# Designing a minibinder for a Xanthomonadales serine protease

Target, a Xanthomonadales serine protease (possibly a single domain): MSGATVFRSETDSQHLPAASVGMARHRVREISYPPRSGSGRHTVARRADVAVQSLHLASGPQKTTSMSSYQPIRPDDSRLHYTGVLVAGDASDTVGHSLLPLGSGFFVAPFLVLTARHVIDEVSEQFHGCRIHEIVGDMKFGVDFSIQHPRHGQMKWAVMGYGYTPTIDVVALWVELREPAELPADFAWELPTLSLAQARVDQAINALGYPHSTHRLDEQGHAKVGLNPHESFGTIAAIHERSRDRVMLPYPCFEASAATKSGMSGGPVFSSEGHVIGVVGSSFELGESDEWEVSYVSAIWPAIGIELRHTAAPVTTAAMPYLLQALVDSGAVRAVDRFTSVDAAGTVTLRIPG

Starting binder, 81 residues: MKKGRLRAKGLKTAGEVEEVIEELKKVFEKLMEENPRYKEQLKILLEIFEFQLRKVQEALENGEEIEFDFTLKYKTKEKEE

Backbone model:
């Protein structure tokens, strides 16, 4: 039929099964993110072997209280299969000094990572002077998603595309494996389950993320990032069903007593059932201290409205635009307490709990 | 509880999409009134659907030849007569 052009060949991708979403190479800029970038620093770059340091920190009796505890994650924790750190680098920096740990993220489906939108928008502002969805032309930075996989060691995934909806503080990242060169033969996806229910005050929660990431250059000039996964336990203290305010937190969020530190933004927040109910948001400092007094969590359930097209492809189907909801419906994103479903004919069914 | 349906087939104009948006708002307002525990969730979900429908509307206003179907199934409380 029309196929005349270089495609933008995205018209048909809106109908691809959920498994095909990890093949978003078609629209990802071949923006090189030659991450040999590093940053100039005054300090000696100490490799932090996160696994070893975590074992040392936990060598005494484990803390018996789960309230407000902030502690390293054991290297064999199953959540490390899907939770990792985001690192950005200047695409043009051949010296490598611009490597920046940004925050945290987590897989929710094969090749699909969620994170806090402001984590990406902050780096976009640094390199482009605008938010991610306003960039025109090639991106001036690249982003890697790095995990310390309990079975396969460090894996680095290049971000190839971004799915977003302007009013939602969660963004989807399409990734491809960069290191190792191929998926291990025995690789298997271990993925979280989301809960799409509204969070409630006094609900027990814990947050997971990558605070205190470090970086250095090795003797060949390659950047090395030290990972320090931590979790923090607490309870929900307040719920902002619509927004806390119009400027800083203009989206559904909740306040948690769990301490969160710089670098944890974008990490998952779990219910006591082990389901993801939120994404660590910005921790706001009031004043000049790095100490965080209030932890804010973006609610996870609005993420079903994230538009998964990372291109300006027009709507060309008789059904709703392609949303994260579609992956929930197919089972590629596992979720409980679902509010909506879409069948094969594109019919949306709204199920309000009784 | 009674089953409800908002069904629009073969939408080809921005005006037809606007009519769907208006009916969707009416359905959601009723659902929010009937389900106060979920009012804010419903409000945000409505905004998500409206945003996507307005993208379809914009494409139609820009002259794109598309045909669009929209169907929503839901449940409401039956009014007594």

The binder's second helix lies across a largely hydrophobic target surface that includes Trp301, Leu323 and Phe339. Its second strand pairs with the target strand bearing Val348 and Leu350, while its first helix and the following loop cover target Ile352.

All structures and binding effects here come from computation, not experiment. Each variant is compared with the reference, the best design so far.

## The second helix and the loop before it

Binder Tyr38 rests against target Phe339, Ile352 and Pro353, and binder Ile44 against target Pro252 and Trp301. What do Y38H and I44L do together?

Result: The variant ranks far better and becomes the reference. The binder shifts, with His38 keeping the old contacts and hydrogen-bonding to the Pro353 backbone, and Leu44 meeting target Trp301, Pro302 and Ile304. Either substitution could account for the gain.

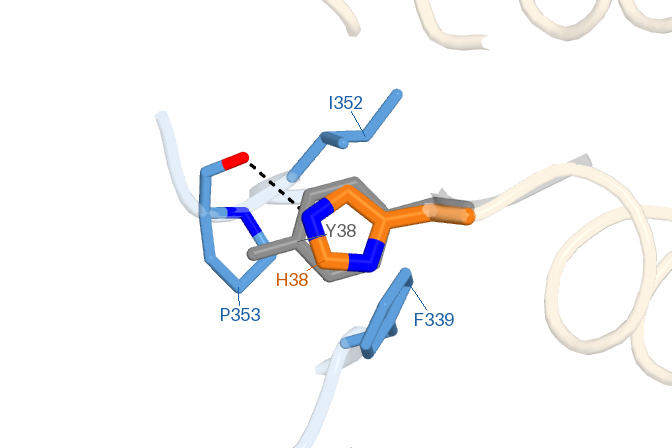
Y38H beside target Phe339, Ile352 and Pro353, with the old side chain gray, the new one orange and target residues blue. Throughout, dashed lines are the polar contacts of just the one model drawn; the text counts only contacts that most of the models share.

Binder Phe49 touches target Val348. How does F49H fare?

Result: It ranks far worse. His49 still reaches Val348 in a shifted pose; a more polar ring may suit this contact poorly, at least in this reference.

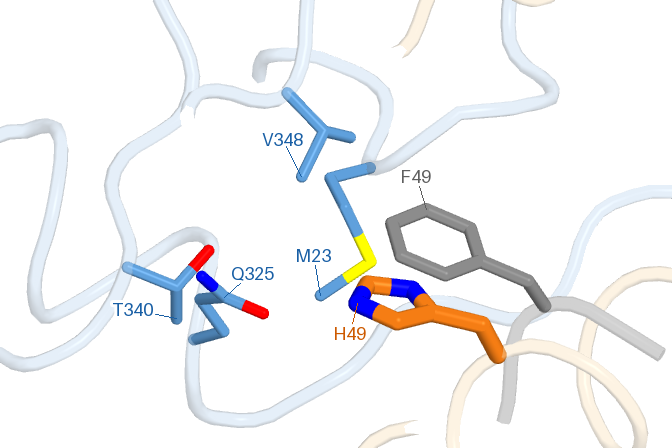
F49H near target Gln325, Thr340 and Val348.

Binder Asn35 contacts target Ile352, and binder Leu44 covers target Trp301, Pro302 and Ile304. What follows from N35L with L44E?

Result: The predicted effect is strongly negative, and no reliable binding arrangement emerges. Placing a charge on a hydrophobic patch is a plausible cause, though N35L may contribute.

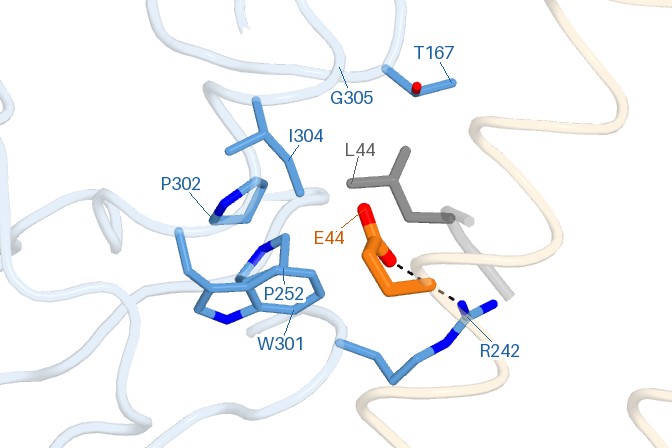
L44E with target Trp301, Pro302 and Ile304.

## The paired strand and the helical face

Binder Lys75 has no stable target contact. Does K75E matter?

Result: It is far inferior by the score. Yet Glu75 gains a salt bridge to target Arg351 and backbone hydrogen bonds with target Leu350 and Ile352. The binder also moves, parting its Leu42 from target Phe339 and its Leu44 from target Ile304, which may outweigh those gains.

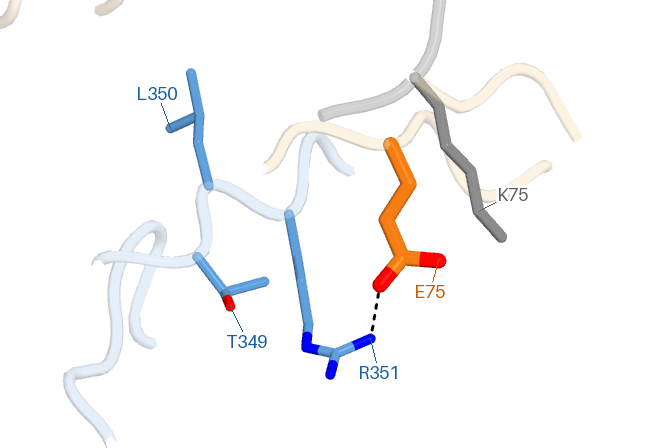
K75E alongside target Thr349, Leu350 and Arg351.

Binder Phe28 meets target Leu350, and binder Leu72 meets target Val348. How does F28Y with L72F compare?

Result: The pair ranks much worse. Both contacts persist and Phe72 also reaches Leu350, but binder Leu42 leaves target Phe339. Extra bulk at either position may displace the binder.

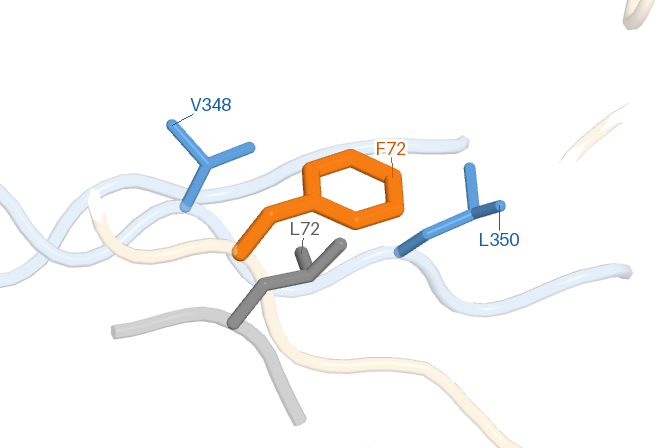
L72F beside target Val348 and Leu350.

Binder Leu44 spans target Trp301, Pro302 and Ile304. What is the effect of L44V?

Result: It is predicted to be deleterious. Val44 retains only Trp301, suggesting that the shorter side chain cannot cover the patch.

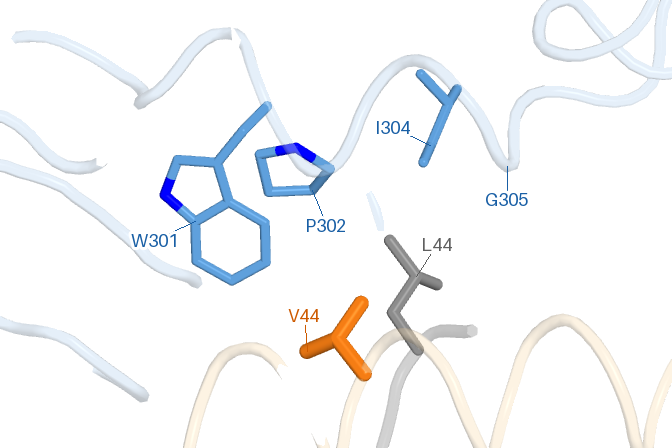
L44V facing target Trp301, Pro302 and Ile304.

Binder Leu31 leans on target Ile352, while binder Phe68 has no consistent target partner. What happens with L31A and F68V?

Result: The variant ranks worse. Ala31 only grazes Ile352, and Val68 finds no lasting contact. Lost packing at position 31 may be responsible, but an effect of F68V cannot be excluded.

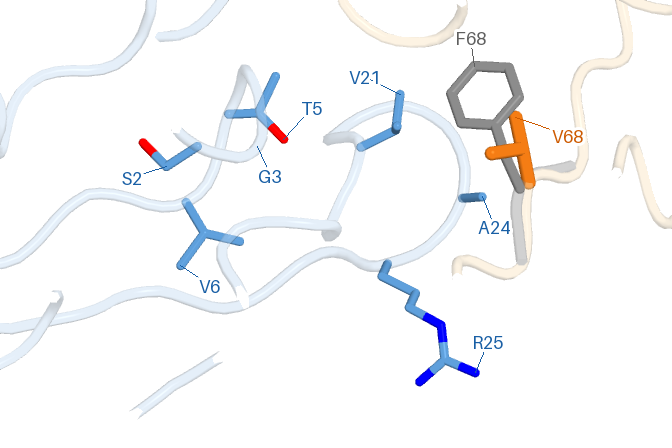
F68V with target Val6, Val21 and Arg25.

Binder Tyr74 lies against target Leu350. Where does Y74L rank?

Result: It ranks far worse, and the binder cannot be placed with confidence. The aromatic ring may support the strand in a way leucine cannot.

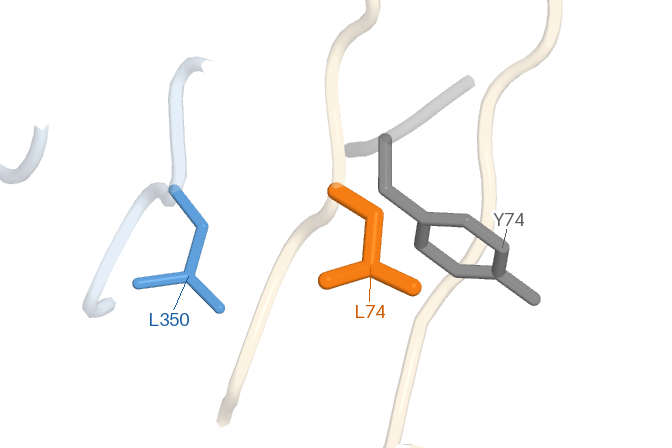
Y74L next to target Leu350.

Binder Gln52 lacks a persistent target contact, whereas binder Leu72 touches target Val348. What comes of Q52I with L72A?

Result: The pair is predicted to be highly deleterious, leaving the bound arrangement uncertain. Alanine may remove needed packing along the strand, although neither substitution is tested alone.

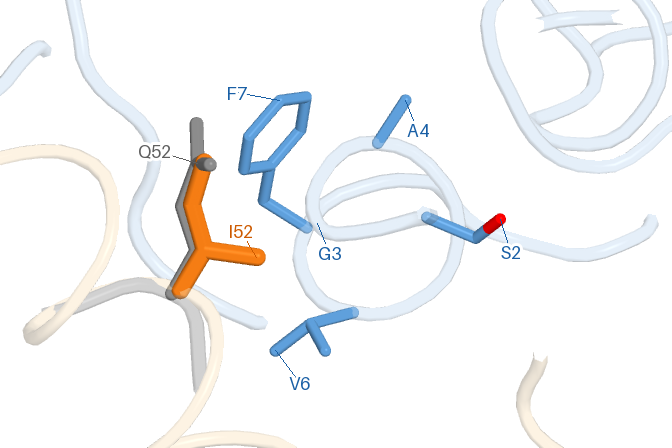
Q52I with target Ala4, Val6 and Phe7.

## Around target Phe339 and Ile352

Binder Leu42 contacts both target Phe339 and Ile352. How does L42Y perform?

Result: The predicted effect is large and negative. Tyr42 meets target Leu350 and Ile352, while binder Leu31 and Asn35 lose Ile352 and binder His38 loses Phe339. The larger ring probably crowds its neighbours away.

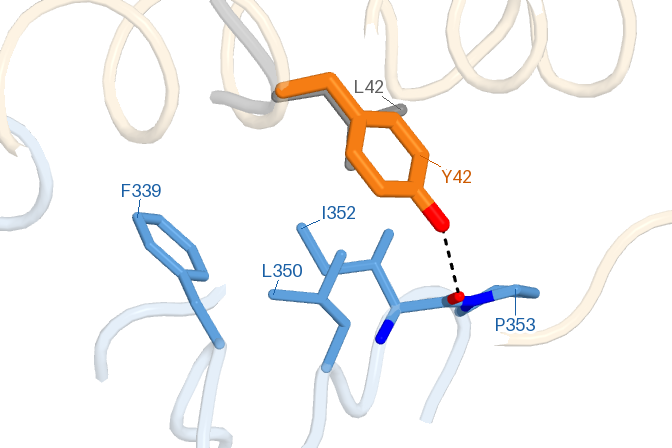
L42Y among target Phe339, Leu350 and Ile352.

Binder His38 touches target Phe339, Ile352 and Pro353 and hydrogen-bonds to the Pro353 backbone; binder Asp69 has no regular target partner. What do H38N and D69S do?

Result: This variant is markedly inferior by the score. Asn38 keeps only Ile352, and Ser69 stays unengaged. Losing the ring and its hydrogen bond seems the likelier cause, though D69S is not ruled out.

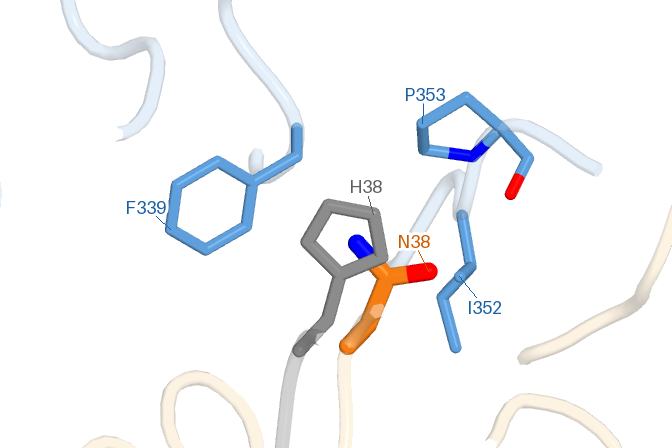
H38N near target Phe339, Ile352 and Pro353.

## The middle of the second helix and the binder's tail

Binder Ile48 sits against target Ile304, Gly305 and Leu323. What does I48N bring?

Result: It is predicted to be beneficial and joins Y38H and I44L in the reference. In an adjusted pose, Asn48 still touches Leu323 and hydrogen-bonds to the Ile304 backbone and target Gln325. Its amide appears to satisfy polar groups that isoleucine cannot.

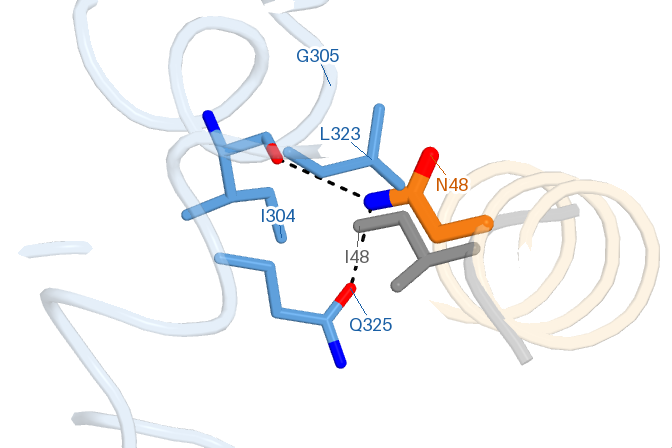
I48N amid target Ile304, Gly305, Leu323 and Gln325.

Binder Leu53 makes no sustained target contact, and binder Lys75 now brushes target Leu350. How does L53F with K75E rank?

Result: It ranks about the same, so the reference stays. Phe53 remains unengaged, while Glu75 again forms a salt bridge with target Arg351. Gains may be offset as binder Leu31 and Phe49 lose target Ile352 and Val348, respectively.

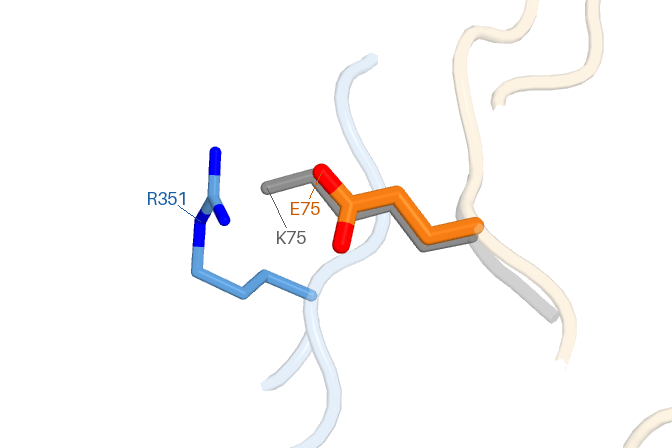
K75E opposite target Arg351.

Binder Leu45 touches target Ile304 and Phe339; binder Glu80 has no settled target contact. Do L45I and E80K change anything?

Result: The pair is predicted to be neutral and is not kept. Ile45 holds Phe339 but loses Ile304, and Lys80 gains no partner. A similar hydrophobic side chain apparently suffices at 45.

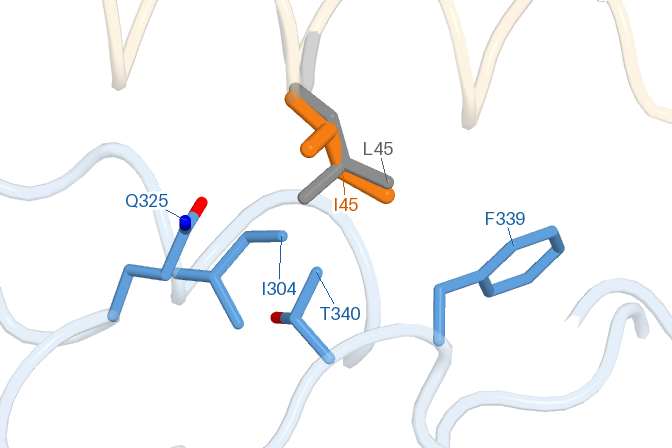
L45I near target Ile304 and Phe339.

Binder Leu45 meets target Ile304 and Phe339, and binder Phe49 now meets target Thr340 and Val348. What about L45I with F49H?

Result: The ranking is essentially unchanged, and the reference stands. Ile45 keeps Phe339, while His49 only skims target Gln325, Thr340 and Val348. The contacts do not explain why F49H is tolerated here; Asn48 or Ile45 may alter its setting.

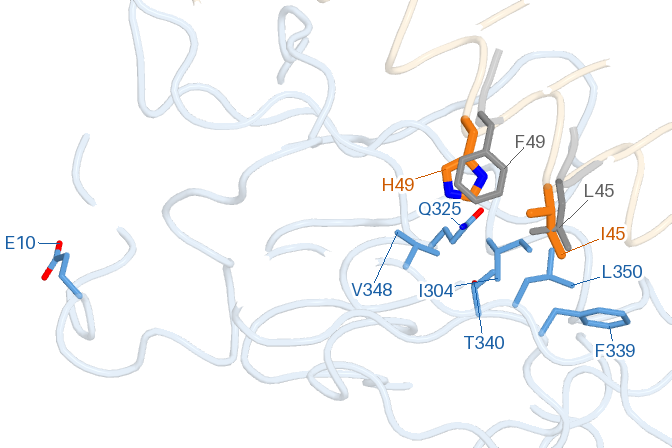
L45I and F49H with target Ile304, Phe339, Thr340 and Val348.

## What this target wants

The best design carries Y38H, I44L and I48N and ranks far better than the start, with a confidently predicted interface.

Final binder: MKKGRLRAKGLKTAGEVEEVIEELKKVFEKLMEENPRHKEQLKLLLENFEFQLRKVQEALENGEEIEFDFTLKYKTKEKEE

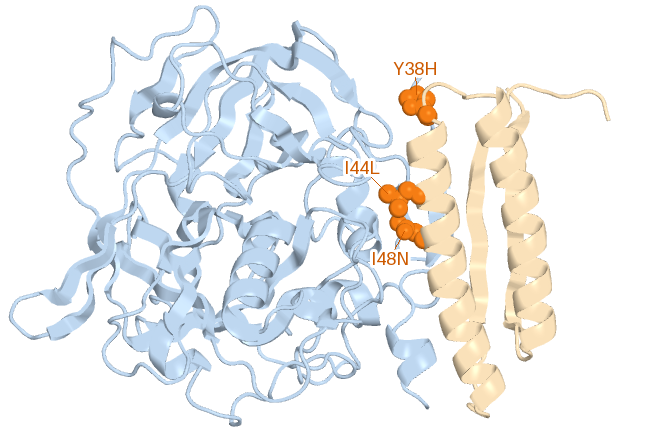
The final complex, with the target pale blue, the binder pale orange and substituted side chains as orange spheres.

The predictions favor hydrophobic side chains of closely matched size: binder Leu44 over target Trp301, Pro302 and Ile304, and binder Leu42, probably with Leu31, against target Ile352. They favor polar groups that meet specific partners, notably binder Asn48 at target Ile304 and Gln325 and, less certainly, binder His38 at target Pro353.

The preferred design also pairs the backbone of binder Thr71 and Lys73 with the target strand. It retains binder Phe28, Phe49, Leu72 and Tyr74, although Tyr74 no longer contacts target Leu350. Binder position 45 appears to accept leucine or isoleucine.

In the binder, the predictions argue against a shorter or probably a charged residue at 44, tyrosine at 42 and leucine at 74. Histidine at 49 and glutamate at 75 appear only in variants that are neutral at best, so even an added salt bridge need not improve predicted binding.